# Shaping a small binder against a MarR family regulator

A tryptophan sits amid the site considered here, on a MarR family DNA-binding transcriptional regulator from Novosphingobium. Around it lie leucines, an isoleucine and a methionine, bordered by arginines and glutamates. All structures here are computed, so every effect on binding is a prediction and not a measurement.

Target sequence: MDAYTDTEQECLRLAVALYNLRRKRDEASEMKALFGEPGWDILLDLYIAQCRRMEIQVSSVCLDAGVPSTTILRWIARLEKEGLIYRIADNADARRRYVRLTQEGHEMMRRILGELSRSAPSGVV

Starting binder, 65 residues: MPDREIRIRIARRQLEELPDEDDRRFFRRLLESFLRIGAEYKGSTTFDILFFAAQDVYRFFRSRR

This is the structural model for those sequences.
């Protein structure tokens, strides 16, 4: 029963932990994010921001990941084409764009993070 | 060969490489759940995202050694 009431908090905590772990590995490893994983990083970043009610500009997405901006933009376009995220212009400056998860993208992230967190054994340790 | 098949082959090999039985059991269940989620989302990007999430788990299990 306790797991059901804590599910959304568990998802947020896990997303933060995964994002930070990936940054530490990128720093320590000679193998930067060479595997084309920026899409996962982008979704983690946006999920965290949405849970914290924060806006993220396109230029700020995964800024601390050390991935070239052209690669980030390519993945943003790909995620948008598949309906997982969308871009919206800033009212004050039409050249500045924000990026958000769609409802479908947010739900997909909840399902993924939920599966990742579900298998932690209670009382097994 | 589509990238999807290559990624499935990689994940299956990773499962066999994990020495700890509890880790193998967890990773197997995770991969099965991710295949079900992937079937509900038709885009190739969703499959890639699921694969990347599974890689975080695999690397975590390997780094504990």
């Amino acid at each position: 029963m306790d797991a059901y009431t804590d599910t959304e908090q568990e998802c947020l905590r896990l997303a933060v932990a995964l994002y930070n772990l990936r940054r530490k590995r990128d720093e320590a490893s000679e193998m930067k994010a060479l595997f084309g994983e920026p899409g996962w990083d982008i979704l983690l970043d946006l999920y965290i921001a949405q849970c914290r009610r924060m806006e993220i500009q396109v230029s700020s997405v995964c800024l601390d990941a050390g991935v070239p901006s052209t690669t980030i933009l390519r993945w943003i376009a790909r995620l948008e084409k598949e309906g997982l995220i969308y871009r919206i212009a800033d009212n004050a400056d039409a050249r500045r764009r924000y990026v958000r998860l769609t409802q479908e993208g947010h739900e997909m992230m909840r399902r993924i993070l939920g599966e990742l967190s579900r298998s932690a054994p209670s009382g097994v340790v | 060969m589509p990238d999807r098949e290559i990624r499935i082959r990689i994940a299956r090999r990773q499962l066999e490489e994990l020495p700890d039985e509890d880790d193998r059991r967890f990773f197997r269940r995770l991969l099965e759940s991710f295949l079900r989620i992937g079937a509900e989302y038709k885009g190739s990007t969703t499959f890639d995202i699921l694969f990347f999430a599974a890689q975080d788990v695999y690397r975590f299990f390997r780094s504990r050694r």

The binder's third helix crosses that tryptophan, the target's Trp40, while its second helix runs along the target from Arg111 to Ser119. Each variant makes one or two swaps in the running best, initially the starting binder, and is compared with it.

## 1. Asp56Asn

Is Asp56Asn, in the third helix, likely to harm binding?

Result: Yes, it is predicted to be harmful. The binder's aspartate forms a salt bridge with target Arg22 and a hydrogen bond with Trp40. Asparagine is similar in shape but neutral, and this variant has no reliably modelled placement. The charge probably matters, despite the target's Glu37 nearby.

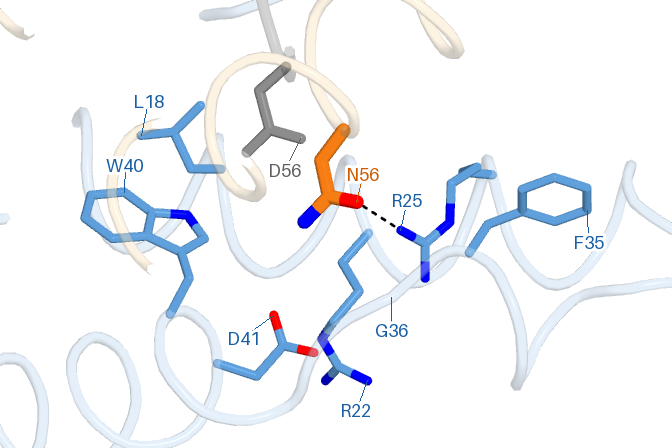
Asp56Asn near target Leu18, Arg22 and Trp40, with the old side chain gray, the new one orange and target residues blue. Each close-up shows one of several predicted models, with close polar atoms joined by dashes; only those that persist from model to model count as bonds in the text.

## 2. Tyr41Arg

Does Tyr41Arg, in the loop between the second and third helices, lose or gain affinity?

Result: Neither is predicted. Tyrosine rests against target Glu104 and Met108. Arginine trades the Met108 contact for a salt bridge with Glu104, a hydrogen bond to the Glu82 backbone and contact with Leu84. The binder shifts, and gains and losses seem to cancel. Tyrosine stays.

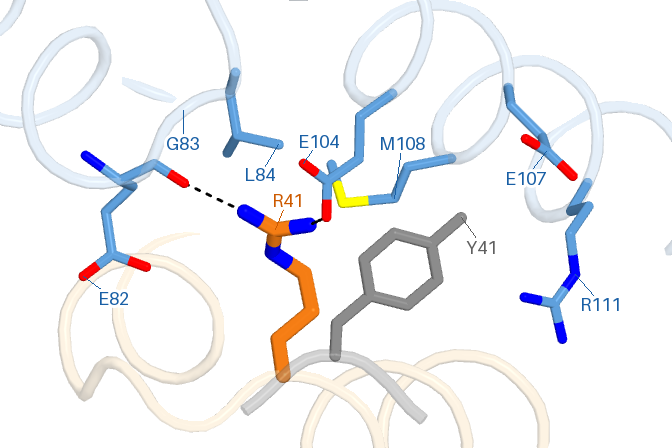
Tyr41Arg with target Glu82, Leu84, Glu104 and Met108.

## 3. Phe34Met and Ala53Ile

Should we worry about pairing Phe34Met in the second helix with Ala53Ile in the third?

Result: Yes, binding is predicted to worsen. The binder's Phe34 lies against target Ile112 and Leu116, and its Ala53 against Trp40. After the swaps, the binding arrangement is uncertain. Methionine may fill the ring's space poorly, or isoleucine may crowd the tryptophan, but neither is tested alone.

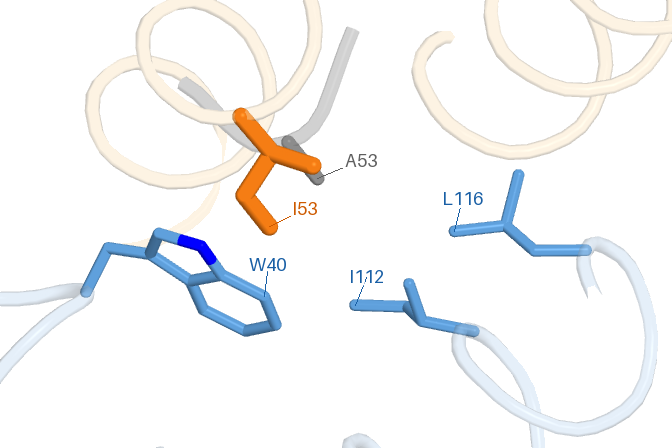
Ala53Ile with target Trp40, Ile112 and Leu116.

## 4. Gln55Phe

Would Gln55Phe, in the third helix, be harmful?

Result: Yes, weaker binding is expected. The glutamine only grazes target Glu37, yet with phenylalanine the binder finds no dependable position. A bulky nonpolar ring may suit this acidic edge poorly, though so faint a contact explains little.

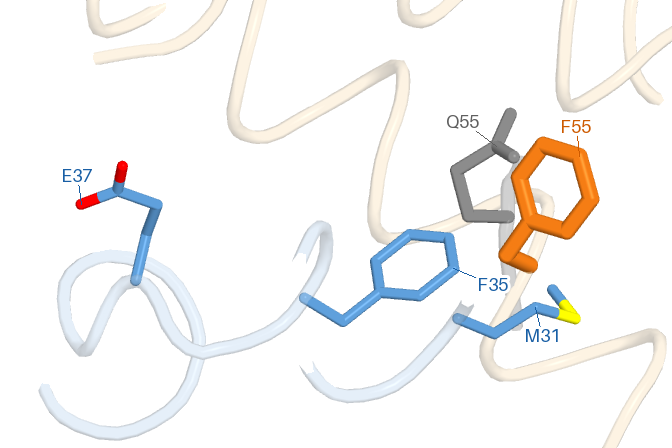
Gln55Phe near target Met31, Phe35 and Glu37.

## 5. Phe26Tyr

Which way does affinity move with Phe26Tyr, in the second helix?

Result: It is predicted to rise. Phenylalanine contacts target Ser119. Tyrosine keeps that contact, extends to Ala120 and Pro121, and hydrogen bonds to the Leu116 backbone. Its hydroxyl plausibly anchors the ring where the target's helix gives way to a loop. This variant becomes the running best.

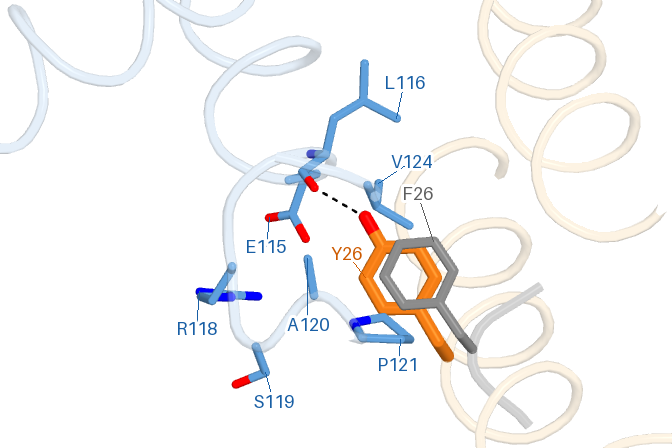
Phe26Tyr with target Leu116, Ser119, Ala120 and Pro121.

## 6. Asp56Ala

Might Asp56Ala wreck binding?

Result: Yes, a large loss is predicted. Alanine gives up both the salt bridge to target Arg22 and the hydrogen bond to Trp40, and only brushes Glu37 and Trp40. Together with the asparagine variant, this suggests that the position needs its carboxylate, so aspartate remains.

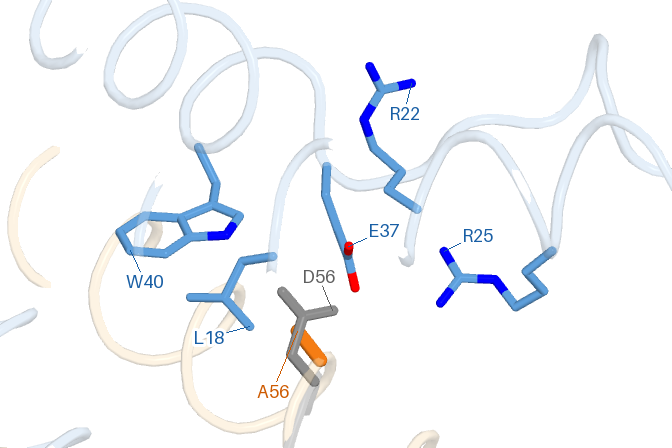
Asp56Ala with target Arg22, Glu37 and Trp40.

## 7. Thr46Ala

Is Thr46Ala, early in the third helix, likely to hurt?

Result: No, it is predicted to help. Threonine presses against target Met108, which alanine hardly reaches. However, the binder's Ile49 now meets Met108, its Tyr41 meets Leu84, and its Phe34 meets Glu115. Removing a branched side chain may let these neighbours settle closer. The swap joins the running best.

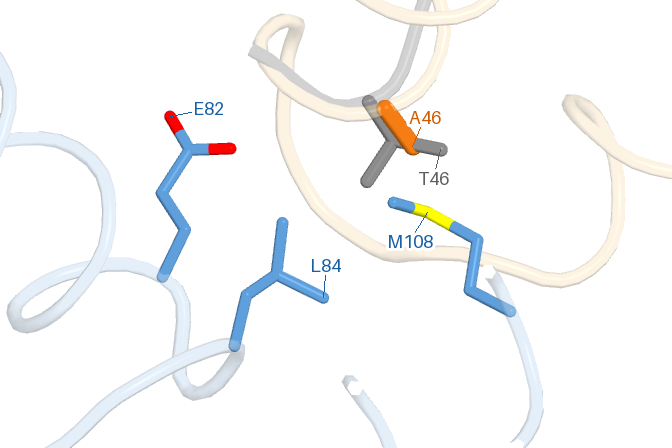
Thr46Ala with target Glu82, Leu84 and Met108.

## 8. Thr45Ala and Phe60Ile

Do Thr45Ala and Phe60Ile, at opposite ends of the third helix, together lose or gain affinity?

Result: They gain predicted affinity. Alanine gives up threonine's side-chain hydrogen bonds to target Arg78 and Glu82, but keeps the backbone bond to Glu82 and rests against Arg78. At binder position 60, contact moves from the target's tail, Gly123 and Val124, to its helical Leu21, a natural partner for isoleucine. Either swap could be responsible, and both are carried forward.

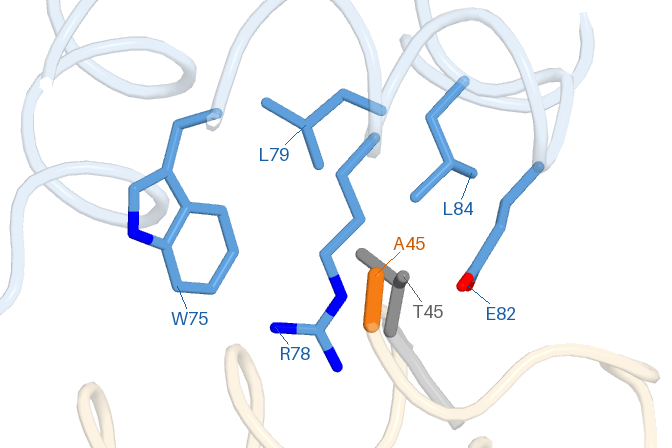
Thr45Ala with target Arg78, Leu79, Glu82 and Leu84.

## 9. Ser44Pro

Is Ser44Pro, at the start of the third helix, cause for concern?

Result: Yes, modelled binding worsens. Serine hydrogen bonds to target Arg78 and, through its backbone, to Glu82. Proline still contacts Glu82 but makes neither bond. Its lack of both a hydroxyl and a backbone amide hydrogen probably explains the loss.

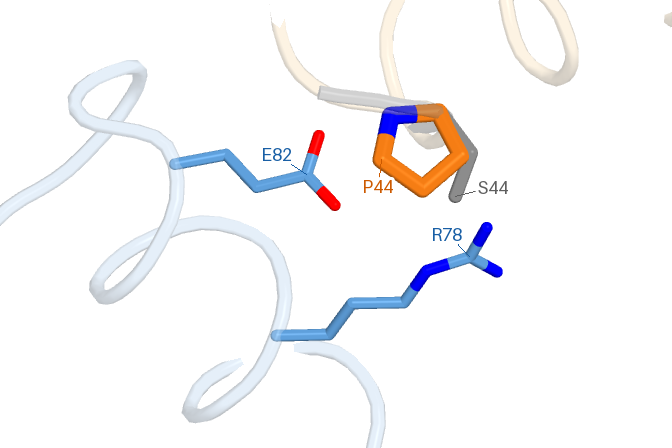
Ser44Pro with target Arg78 and Glu82.

## 10. Asp22Glu

Is the binder's Asp22Glu swap, in the second helix, likely to do harm?

Result: No, it is predicted to be neutral. Aspartate just skims target Pro121, and glutamate makes no lasting contact. The charge is preserved and there is little interaction to lose. The running best is unchanged.

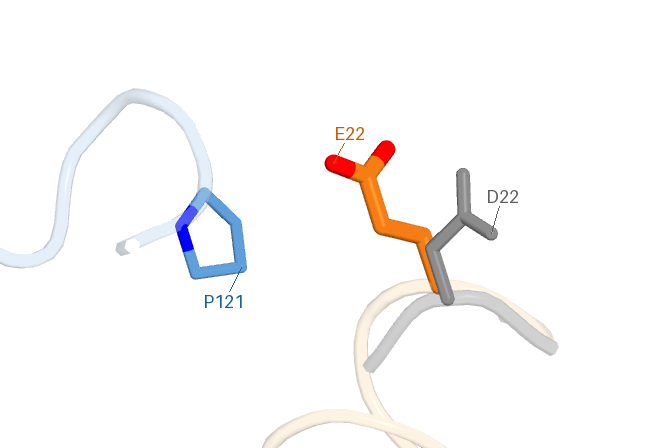
Asp22Glu near target Pro121.

## 11. Ser33Leu

Does Ser33Leu, midway along the second helix, raise or lower affinity?

Result: Predicted affinity falls sharply. Serine hydrogen bonds to target Glu115, whereas leucine merely leans against it. The binder's Leu30 and Phe34 also lose contact with Glu115, and its Tyr26 loses the bond to the Leu116 backbone. The larger side chain may be wedging the helices apart.

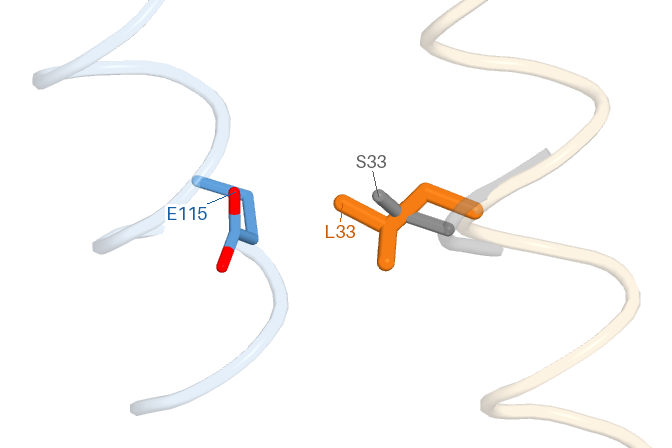
Ser33Leu with target Glu115.

## 12. Ile49Val and Phe52Glu

Should Ile49Val with Phe52Glu, both in the third helix, worry us?

Result: No, predicted binding is about the same. Valine keeps isoleucine's contacts with target Gly39, Trp40 and Leu43 but loses Met108. Glutamate keeps phenylalanine's contact with Trp40, loses Glu37 and Trp75, and adds a salt bridge to Arg22. That bridge may offset the lost packing, though the swaps' effects cannot be separated here. Neither is kept.

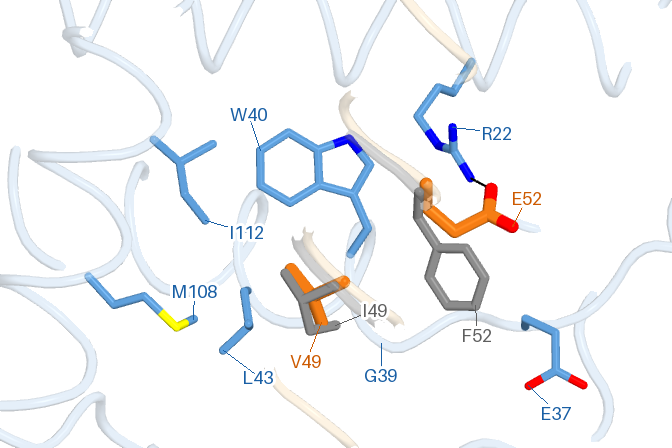
Ile49Val and Phe52Glu with target Arg22, Trp40, Leu43 and Met108.

## 13. Leu30Val

Would Leu30Val, in the second helix, damage binding?

Result: No, it is expected to be neutral. Leucine spans target Glu115 and Leu116. The shorter valine reaches only Leu116, which the binder's Tyr26 now also rests against. Keeping that leucine covered may be enough. The running best retains Leu30.

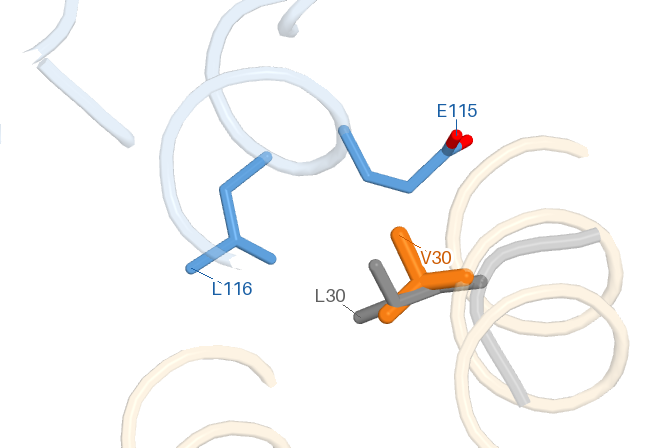
Leu30Val with target Glu115 and Leu116.

## 14. Asp22Glu and Asp23Phe

What happens to affinity when Asp22Glu is combined with Asp23Phe in the binder's second helix?

Result: It is predicted to drop steeply. Both aspartates lightly touch target Pro121, and neither replacement holds a contact. The binder shifts, and its Arg64 loses a hydrogen bond to the target's Ser122 backbone. Since Asp22Glu alone is neutral, suspicion falls on Asp23Phe or the combination. The sparse contacts do not explain so large a loss.

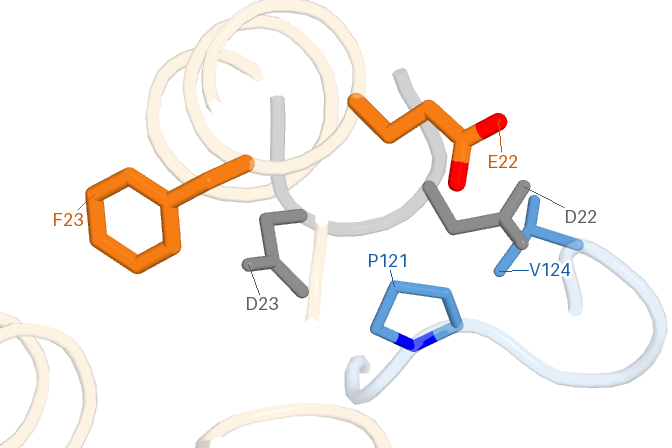
Asp22Glu and Asp23Phe near target Pro121 and Val124.

## 15. Ser33Ala

Could Ser33Ala spoil binding?

Result: No, it seems to leave predicted binding alone. Like leucine, alanine contacts target Glu115 without serine's hydrogen bond. That bond therefore looks dispensable, and leucine's bulk is the likelier cause of its poor showing. Serine stays.

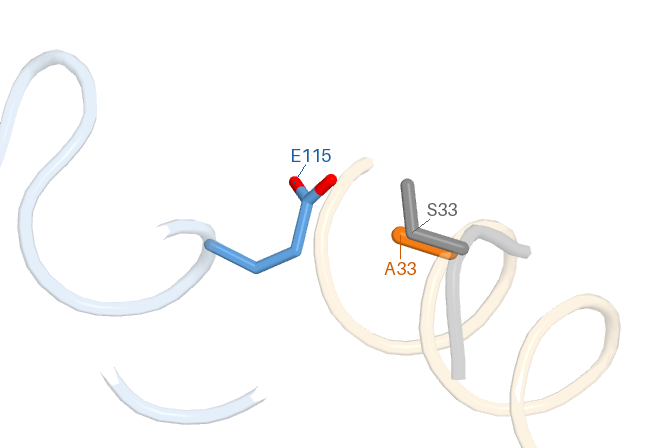
Ser33Ala with target Glu115.

## 16. Phe52Gly

Is Phe52Gly likely to be harmful?

Result: No, it is predicted to be neutral. Phenylalanine lies against target Glu37, Trp40 and Trp75, while glycine makes only glancing contacts. The binder's Asp48 picks up Trp75 and its Gln55 picks up Glu37, perhaps compensating. As the glutamate variant also suggests, this ring seems replaceable, although the running best keeps it.

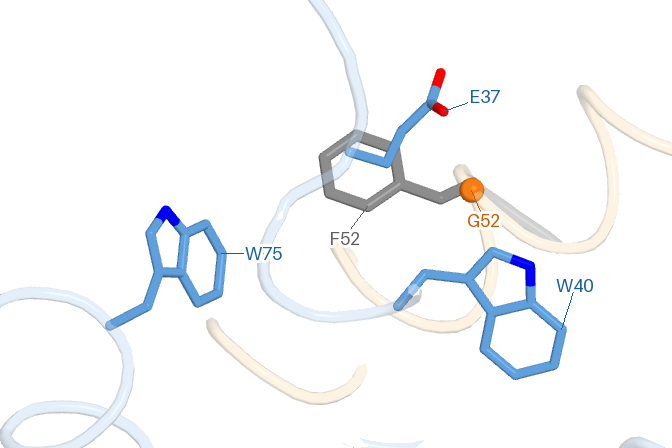
Phe52Gly with target Glu37, Trp40 and Trp75.

## 17. Ala46Ser

Does Ala46Ser lose or gain affinity?

Result: Neither, in the prediction. Alanine sits at the fringe of target Glu82, Leu84 and Met108. Serine hydrogen bonds to Glu82 through both side chain and backbone, to no clear benefit, and is not adopted. Both are smaller than the original threonine, so size may matter more here than polarity.

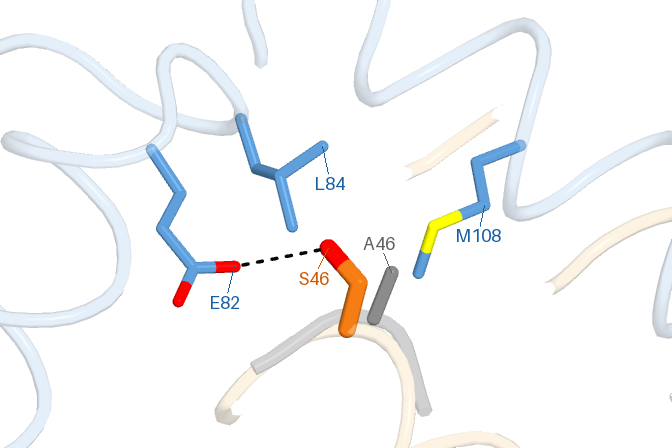
Ala46Ser with target Glu82, Leu84 and Met108.

## What the target wants from a binder

The overall best design is variant 8, carrying Phe26Tyr, Thr45Ala, Thr46Ala and Phe60Ile. Its interface is modelled with confidence, and it is predicted to bind far better than the start.

Final binder: MPDREIRIRIARRQLEELPDEDDRRYFRRLLESFLRIGAEYKGSAAFDILFFAAQDVYRIFRSRR

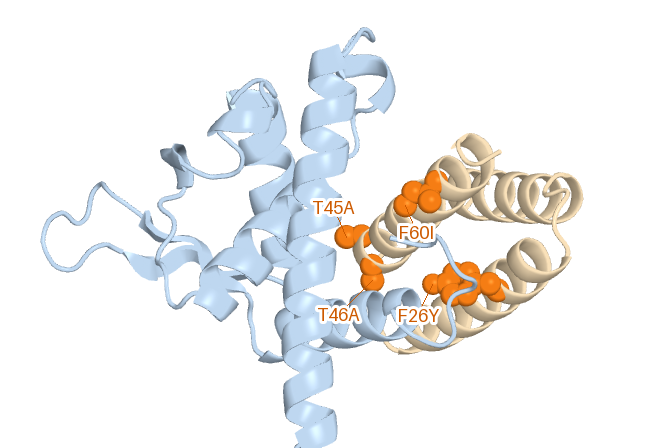
The final complex, with the target pale blue, the binder pale orange and side chains that differ from the start as orange spheres.

The predictions favor a nonpolar centre, with binder Ile49 and Ala53 against target Trp40, and binder Leu30, Phe34 and Leu50 covering target Ile112 and Leu116. Around it, they favor aspartate at binder position 56 for target Arg22 and Trp40, tyrosine at 26 for the Leu116 backbone and following loop, and serine at 44 for Arg78 and Glu82. Salt bridges from binder Glu40, Asp48 and Arg59 to target Arg111, Arg78 and Glu37 complete the rim, though no variant tests them.

Small side chains, alanine or serine, are favored at binder positions 33 and 46. Ala45 and Ile60 are supported only as a pair, while positions 22, 30, 41 and 52 tolerate the swaps tried. The predictions argue against removing the charge at 56, and against leucine at 33, proline at 44, phenylalanine at 55, and the pairings of Phe34Met with Ala53Ile and Asp22Glu with Asp23Phe.